Scientist: The target is an OsmC family protein from a Gammaproteobacteria bacterium.

Its sequence is: MNGKVELLEGVNFRLTSGSGHVTTSDGPAEEGGKNAGMRPMEMLLLGMGGCTAFDVAQILRKRRREPELLEIELQAERAQEVPKVFTQIHLHYRVRGQGITEAEVKRAITLSLEKYCSATRMLAETAEISFDFQVL

The starting minibinder is: QKHYDLRELLREAKKALKAAAREFFPDKFPKSDSVLLRFLQVYFSKTANGYAFDFYVKSSGGKRWELAEAFFSVDDEKFYVYFLDEDDFEHV

This is the structural model for those sequences.
């Protein structure tokens, strides 16, 4: 896995993944940014969300349950002192699909967060991870 | 609060796993083959509220053992089978 980070101006950066995708990061106006991209720590949080969403979708599909809707809302707390690492992360999953039950979703989530989600296993070193879910 | 006989649940877990393998992956587990199981462990998952019976599974005509779980949900009092082979979790 590789990537490139390039200064554009101020604290705005262009990020290029080894898979050939481009986005930007930035800071708030109060800290010399232009608010023209995600904060770096937002990208870490969303990376975890994408990682566990991938797991849950794949786990459900392998038992022949197609998720018609799969959403995750994330909320995180950070340490008050530098370095302001994540100290708590909560994930709220929403899942809809024919034949999908609460028991199926609950186990898929716990398999992801406790075993398969690499990003969660990394972030859990400094943050308490919690979740809830809703089957629509 | 119900008490579960784990030996009886293990027998039902094996039955559920074999049935799910044929149902979900009929090309990989054809009726002409046996479904082979190698028991790994059982544990109670507090977060999922159930018993996880973990196995390696293989079709007798196949080449690779795969990880699978027969999960007994206490809430539903039924098994759900999950196929968890690492090849299915592509993390780029």
């Amino acid at each position: 896995m590789n990537g490139k980070v390039e200064l554009l101006e101020g604290v705005n950066f262009r990020l290029t993944s080894g898979s050939g995708h481009v986005t930007t990061s930035d800071g708030p106006a109060e800290e010399g940014g232009k608010n023209a991209g995600m904060r770096p720590m937002e990208m870490l949080l969303l990376g975890m969300g994408g990682c566990t969403a991938f797991d849950v979708a794949q786990i459900l599909r392998k038992r022949r349950r197609e998720p018609e809707l799969l959403e995750i809302e994330l909320q995180a707390e950070r340490a008050q002192e530098v370095p302001k690492v994540f100290t708590q992360i909560h994930l709220h999953y929403r899942v809809r699909g024919q034949g999908i039950t609460e028991a199926e979703v609950k186990r898929a989530i716990t398999l992801s967060l406790e075993k398969y989600c690499s990003a969660t296993r990394m972030l859990a070193e400094t943050a308490e991870i919690s979740f809830d879910f809703q089957v629509l | 609060q119900k008490h579960y006989d784990l030996r009886e649940l293990l027998r039902e877990a094996k039955k559920a796993l074999k049935a799910a393998a044929r149902e979900f992956f009929p090309d990989k587990f054809p009726k002409s083959d046996s479904v082979l199981l190698r028991f790994l462990q059982v544990y109670f998952s507090k977060t999922a509220n159930g018993y996880a019976f973990d196995f390696y599974v293989k079709s007798s005509g196949g080449k690779r053992w795969e990880l699978a779980e027969a999960f007994f949900s206490v809430d539903d009092e039924k098994f759900y089978v999950y196929f968890l082979d690492e090849d299915d979790f592509e993390h780029v």

Colleague: All the structures and outcomes here are computed predictions, untested by experiment.

Scientist: In what direction, if any, does Phe25Ser/Ala48Ser/Glu69Ala in the binder move binding?

Colleague: Sharply downward, by prediction, so the starting design remains the incumbent. The binder's loop residue 25 stops resting against target Lys62 and Arg64, and strand residue 69 loses its salt bridge to target Arg107. In another loop, Ser48 trades packing for hydrogen bonds to target Arg107 and Thr110. The losses probably outweigh those bonds, though no single substitution can be blamed.

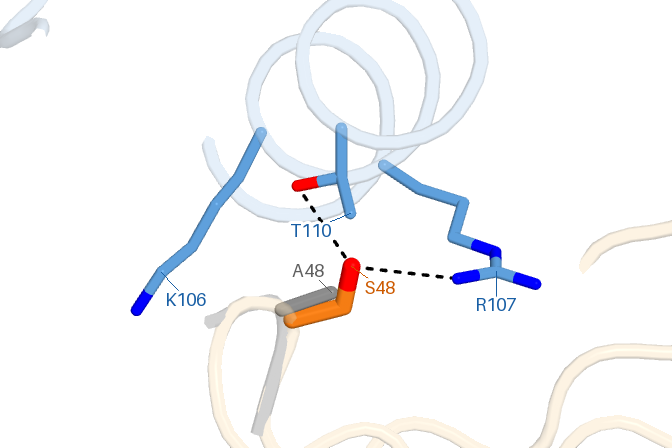
Ala48Ser beside target Lys106, Arg107 and Thr110, with the old side chain gray, the new one orange and target residues blue. In every panel, a dashed line is a polar contact in that particular model; only those that persist from model to model count as bonds in the text.

Scientist: How does Glu69His/Val81Ile/Phe89Val change engagement with the target?

Colleague: It greatly weakens predicted engagement, leaving no reliable bound arrangement. In the incumbent, Glu69 pairs with target Arg107, the Val81 backbone bonds to target Arg63, and loop residue Phe89 lies against target Asp55, Ile59 and Tyr116. Removing both a charge and a broad ring may cost too much.

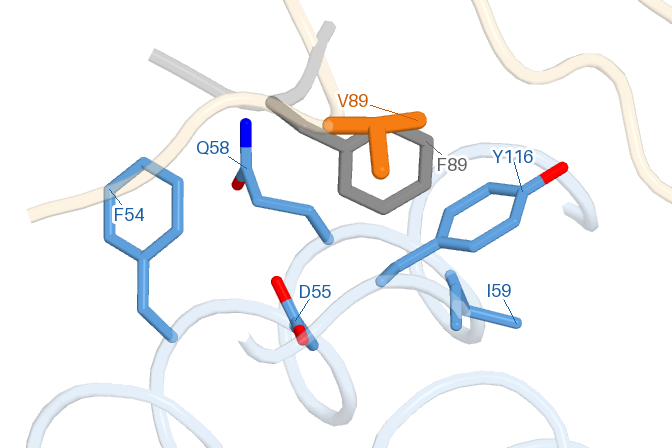
Phe89Val with target Asp55, Ile59 and Tyr116.

Scientist: Does Tyr82Ser damage binding?

Colleague: It does; predicted binding suffers. Tyr82, on the binder's fourth strand, nestles among target Ile59, Arg63, Arg107 and Leu111 and hydrogen-bonds to the backbone of target Glu104. Serine only grazes that site, so it is probably too small to fill it.

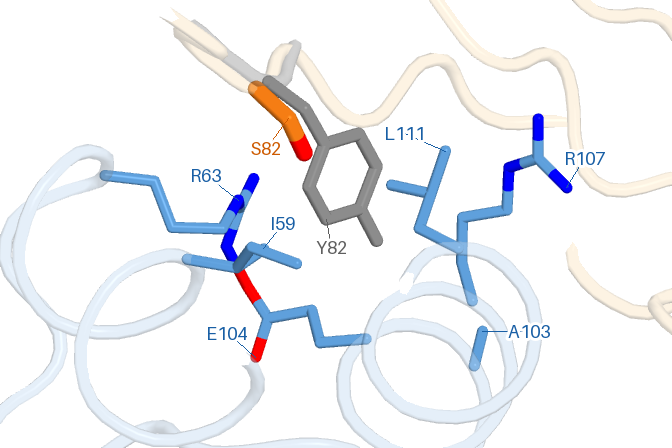
Tyr82Ser among target Ile59, Arg63, Glu104, Arg107 and Leu111.

Scientist: Could Leu84Phe give the binder a tighter hold?

Colleague: No, the modelled hold is looser. Either side chain in this binder loop meets target Leu111 and Tyr116, but the variant loses a backbone hydrogen bond to that tyrosine, along with binder Asp88's packing against target Lys62. The bulkier ring may nudge the loop out of place.

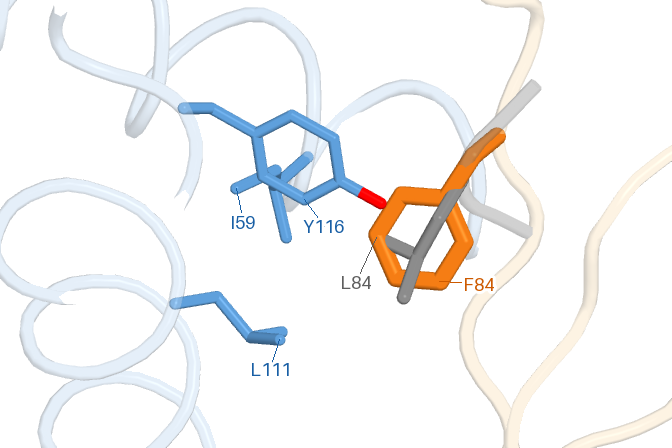
Leu84Phe beside target Ile59, Leu111 and Tyr116.

Scientist: Would Thr47Ala bind any differently from the incumbent?

Colleague: Essentially no differently, as predicted, and it is not kept. This binder loop position gives up a hydrogen bond to target Glu114 and settles against target Thr110 instead, which suggests that the bond is dispensable or that the packing offsets it.

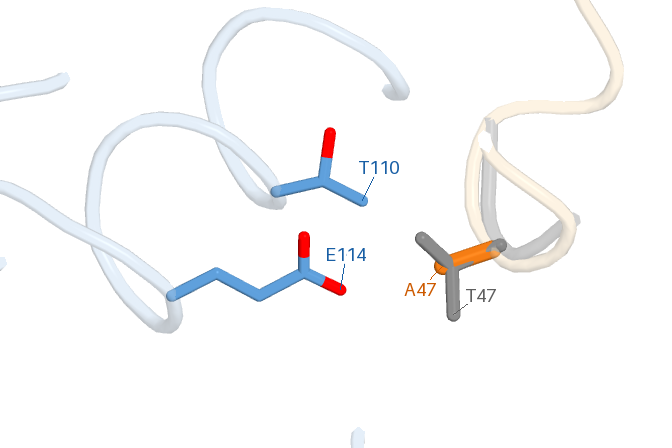
Thr47Ala with target Thr110 and Glu114.

Scientist: Does Asp88Ala leave affinity intact?

Colleague: No, predicted affinity drops. The binder's loop residue Asp88 lies against target Lys62 and forms a salt bridge with it. Alanine only brushes that lysine and target Phe54, so the charge pair seems useful.

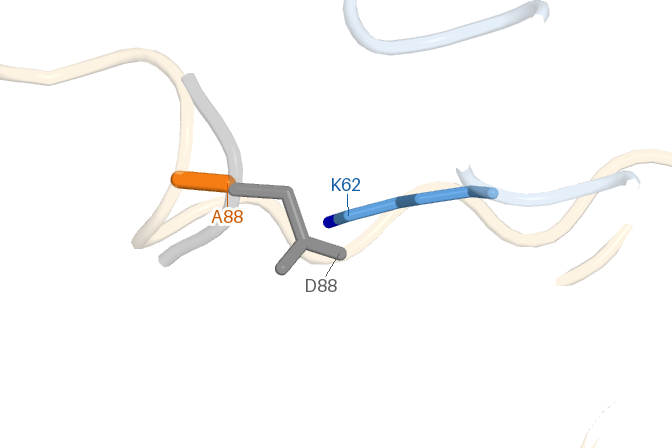
Asp88Ala beside target Lys62.

Scientist: Which way, if any, does Tyr82Phe move binding?

Colleague: Upward in the prediction, and this variant becomes the incumbent. The hydrogen bond to the target's Glu104 backbone goes, but the ring sits against target Ile59, Arg63, Glu104, Arg107 and Leu111. Binder Tyr80 also gains a hydrogen bond to target Thr101. Together with the serine result, this suggests that the ring is what matters, since it suits both the aliphatic residues and the hydrocarbon stems of the charged ones.

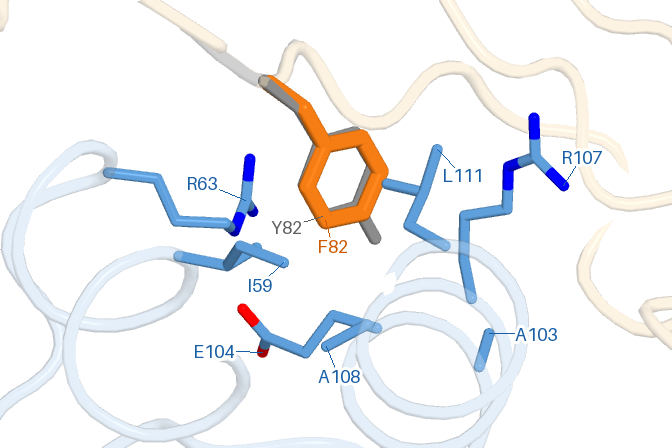
Tyr82Phe among target Ile59, Arg63, Glu104, Arg107 and Leu111.

Scientist: What does Ser45Asn/Leu67Tyr/Asp76Ser do to engagement?

Colleague: It strengthens predicted engagement, and all three substitutions join Phe82 in the incumbent. On the binder's first strand, Ser45 hardly reaches target Arg107, whereas Asn45 hydrogen-bonds to target Glu114. Binder Thr47 leaves that glutamate to lean on target Thr110 and Phe131, and Tyr80 loses its new bond. Binder residue 67 still only skims target Lys115 and Tyr116, as residue 76 does target Ala103. The longer amide is a plausible contributor, but no variant isolates it.

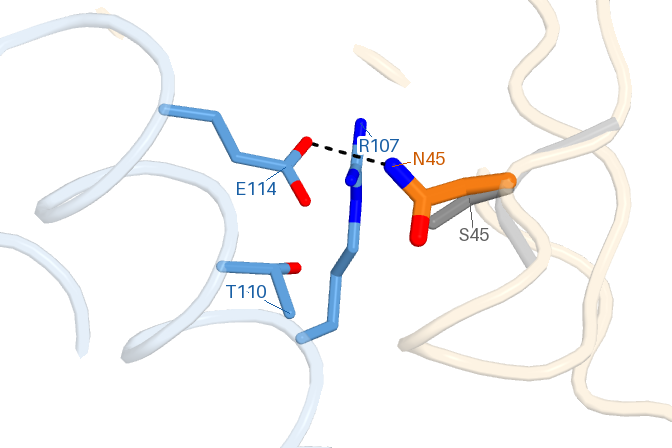
Ser45Asn with target Arg107, Thr110 and Glu114.

Scientist: Is Val81Leu damaging to binding?

Colleague: It is; computed binding suffers. Both residues make the same backbone hydrogen bond from the binder's fourth strand to target Arg63, so the contacts don't explain the decline.

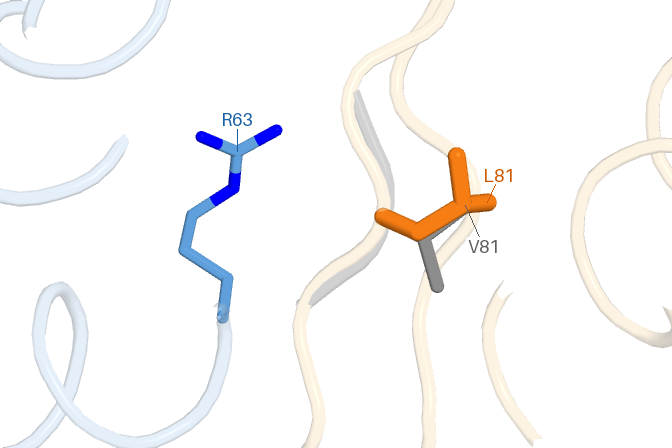
Val81Leu beside target Arg63.

Scientist: Could Ser73Glu/Val81Pro/Val92Lys tighten the hold?

Colleague: No, the expected hold stays similar, and the incumbent stands. At the binder's tail, Lys92 keeps valine's contact with target Phe54 and adds packing with Cys51, a salt bridge to Asp55 and a hydrogen bond to the Tyr116 backbone, all on the target. Binder Glu73 meets target Ala103 more fully, and Pro81 keeps the backbone bond to target Arg63. However, binder Asp75 loses its salt bridge to target Lys106, so gains and losses may cancel.

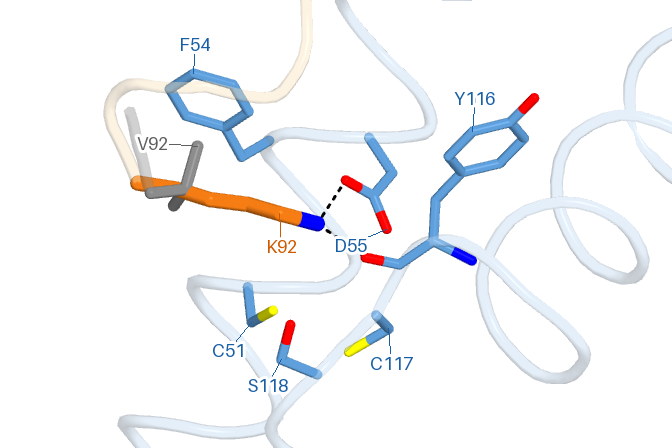
Val92Lys with target Cys51, Phe54, Asp55 and Tyr116.

Scientist: Would Glu69Arg make the binder bind any differently?

Colleague: Yes, far more weakly by prediction, with no dependable placement on the target. Glu69, on the binder's third strand, forms a salt bridge with target Arg107. Arginine would set a longer, positive side chain against another positive charge. This single substitution suggests that losing the acid also hurts the alanine and histidine variants.

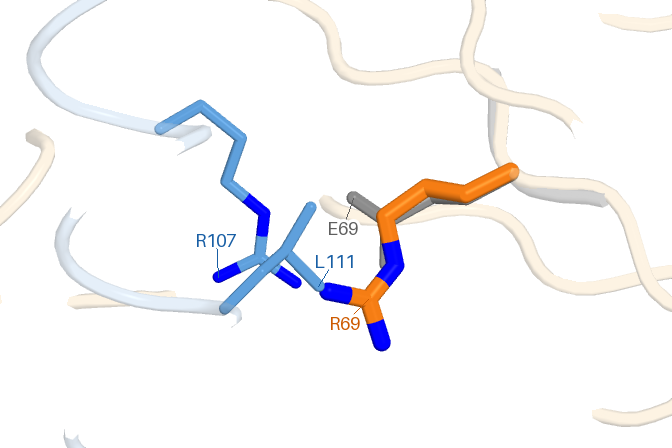
Glu69Arg laid onto the incumbent's pose, near target Arg107 and Leu111.

Scientist: Is affinity intact after Phe25Tyr/Asn45Glu/Phe82Gln?

Colleague: No, predicted affinity falls steeply, and the complex is too uncertain to read. Judging from the incumbent, Glu45 would face the like charge of target Glu114, and Gln82 would put a polar amide where a ring meets target Ile59 and Leu111. Either could hurt, while Tyr25 at least preserves a ring for target Lys62 and Arg64.

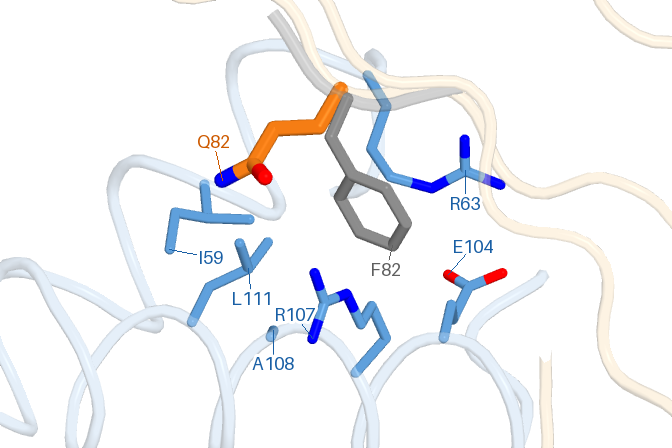
Phe82Gln laid onto the incumbent's pose, among target Ile59, Arg63, Arg107 and Leu111.

Scientist: In what direction, if any, does Phe24Arg/Tyr67Leu/Leu84Phe take binding?

Colleague: Far downward in the prediction, and no convincing complex emerges. In the incumbent's helix, Phe24 lies along target Arg63 and Arg64, with a backbone bond to the latter, so an arginine there may be repelled. Binder Leu84 fits against target Ile59, Leu111 and Tyr116, and phenylalanine there is already unfavorable alone in the starting design. Binder Tyr67 makes only glancing contact, but its share cannot be separated.

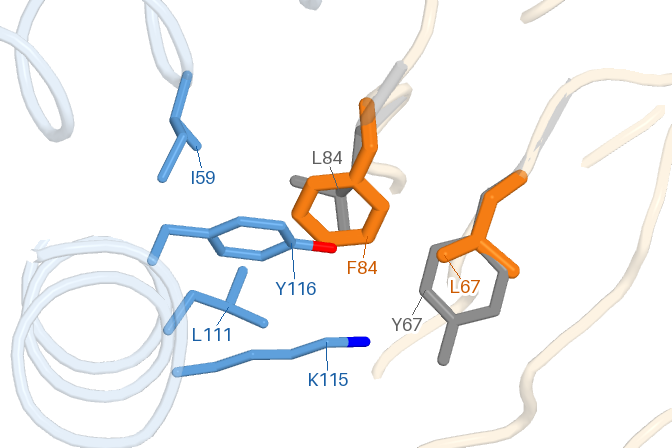
Leu84Phe and Tyr67Leu laid onto the incumbent's pose, with target Ile59, Leu111, Lys115 and Tyr116.

Scientist: How does Thr47Val/Ala52Glu/Tyr80Asn alter engagement?

Colleague: It weakens modelled engagement severely, and the new contacts cannot be placed reliably. The incumbent's Tyr80, on the fourth strand, covers target Arg63, Ala103 and Glu104, which asparagine is probably too short to do. Val47 removes a hydroxyl near target Thr110 and Phe131, and Glu52 adds bulk and charge to the binder's second strand near target Arg107. Any of them might contribute.

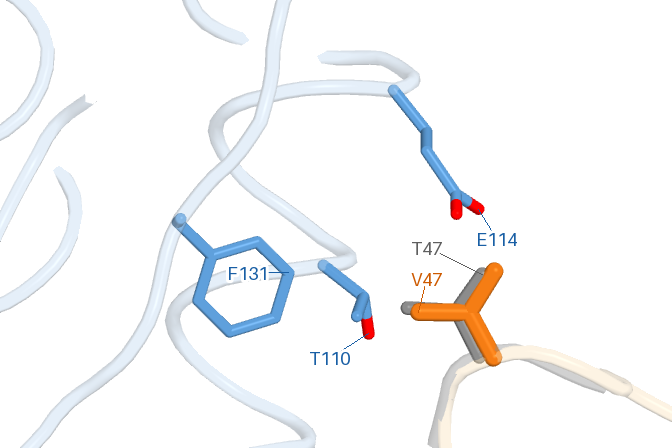
Thr47Val laid onto the incumbent's pose, with target Thr110, Glu114 and Phe131.

Scientist: Does Gly61Ser harm binding?

Colleague: It doesn't; predicted binding is stable, and the incumbent stays. Neither residue in this binder loop makes lasting contact with the target, which probably explains the indifference.

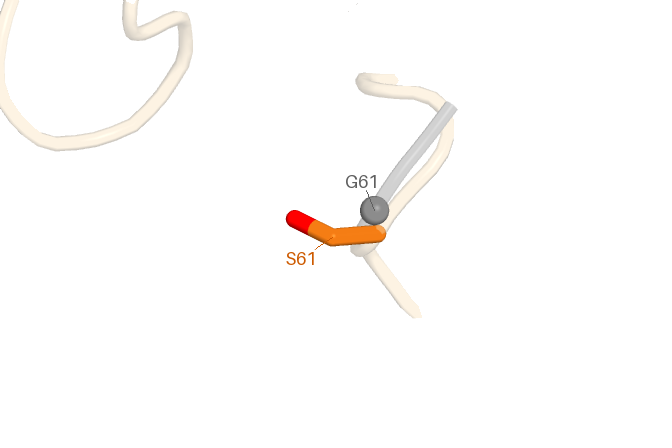
Gly61Ser, with no target residue close enough to draw.

Scientist: Could Phe25Tyr alone give a tighter hold?

Colleague: No, the computed hold is similar, so Phe25 stays. Tyrosine keeps the packing against target Lys62 and Arg64 and adds a hydrogen bond to that lysine's backbone, while binder His91 picks up contact with target Phe54. Either ring seems to serve, which points toward positions 45 and 82 as the trouble in Phe25Tyr/Asn45Glu/Phe82Gln.

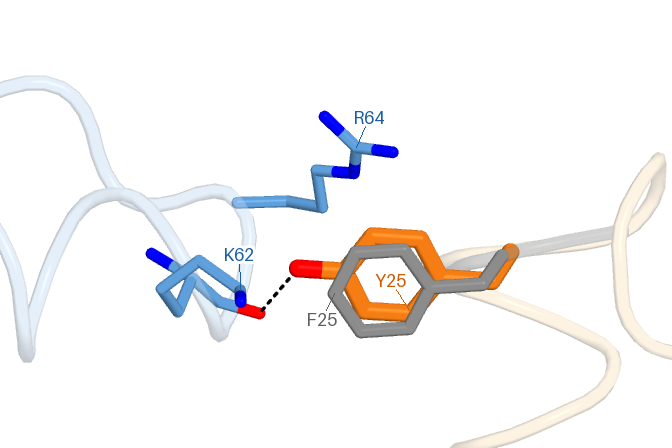
Phe25Tyr beside target Lys62 and Arg64.

Scientist: Would Tyr80Ile/Phe82Leu/Phe89Arg bind differently from the incumbent?

Colleague: Yes, it is predicted to bind much more weakly. Ile80 keeps target Ala103 and Glu104 but loses Arg63. Leu82 retains only target Arg107, and Arg89 only target Tyr116. Binder Phe83 also comes away from target Lys62. Replacing these rings together appears to strip out much of the packing, even though two replacements are hydrophobic.

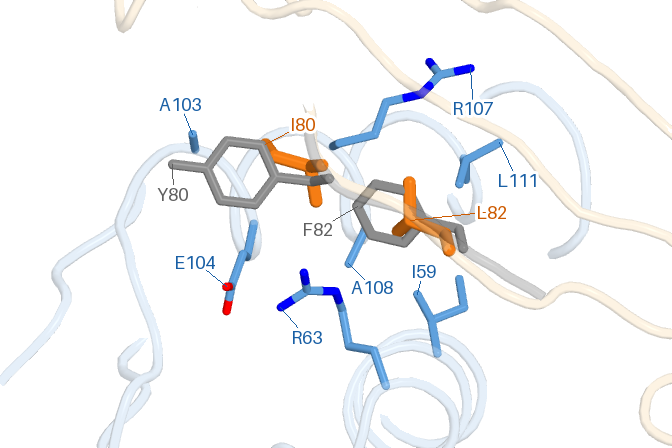
Phe82Leu and Tyr80Ile among target Ile59, Arg63, Ala103, Glu104, Arg107 and Leu111.

Scientist: Does Ser73Lys/Tyr80Val/Asp88Ala preserve affinity?

Colleague: No, expected affinity drops greatly, without a trustworthy bound structure. Ala88 removes the salt bridge to target Lys62, a change that is unfavorable alone in the starting design. Val80 removes the ring beside target Arg63, and Lys73 puts a long, positive side chain on the third strand near target Ala103. Those two may deepen the loss.

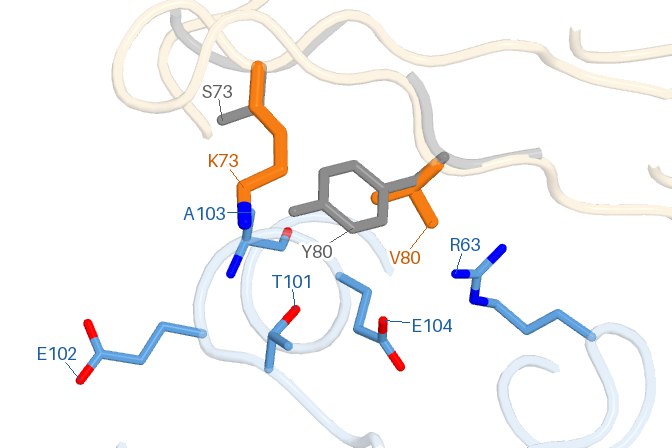
Tyr80Val and Ser73Lys laid onto the incumbent's pose, near target Arg63, Ala103 and Glu104.

Scientist: Which way, if at all, does Val74Thr move binding?

Colleague: Neither way; predicted binding stays put, as does the incumbent. The two side chains are similar in size, and neither makes sustained contact with the target from this binder loop.

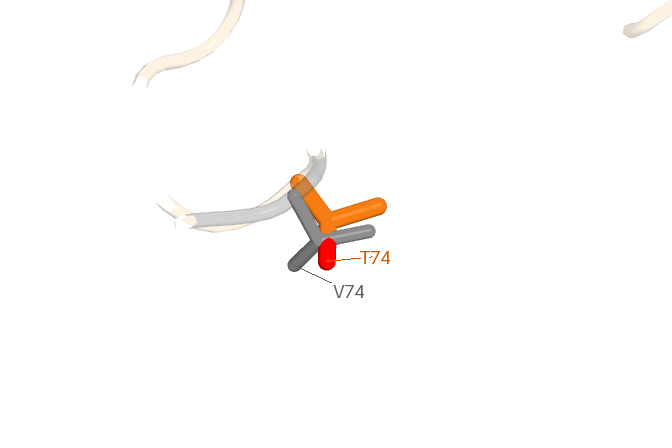
Val74Thr, with no target residue near enough to show.

Scientist: Which design comes out best overall?

Colleague: The one carrying Ser45Asn/Leu67Tyr/Asp76Ser/Tyr82Phe. It is predicted to bind far better than the start, with a confidently modelled interface.

Its sequence is: QKHYDLRELLREAKKALKAAAREFFPDKFPKSDSVLLRFLQVYFNKTANGYAFDFYVKSSGGKRWEYAEAFFSVDSEKFYVFFLDEDDFEHV

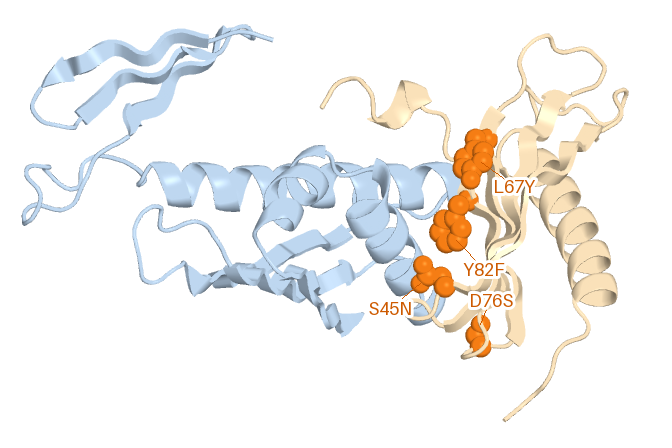
The whole final complex, with the target pale blue, the binder pale orange and the side chains that differ from the start as orange spheres.

Scientist: So what does this target want from a binder?

Colleague: The predictions favor aromatic packing against the target's helices, supported by acids facing its basic residues. At binder position 82, phenylalanine does best of the residues tried, filling the site among target Ile59, Arg63, Arg107 and Leu111. Single substitutions also support keeping binder Glu69 opposite target Arg107, Asp88 opposite target Lys62, Leu84 against target Leu111 and Tyr116, and valine over leucine at 81.

Rings at binder positions 24, 25, 80 and 89 appear favored too, as does a neutral hydrogen-bonding side chain at 45 facing target Glu114, though that evidence comes from combined substitutions. The predictions argue against placing like charges face to face, shrinking the interface rings or putting a bulkier ring at 84. They also suggest that an extra hydrogen bond or salt bridge need not improve binding, so the central packing and the charge pairs at 69 and 88 come first.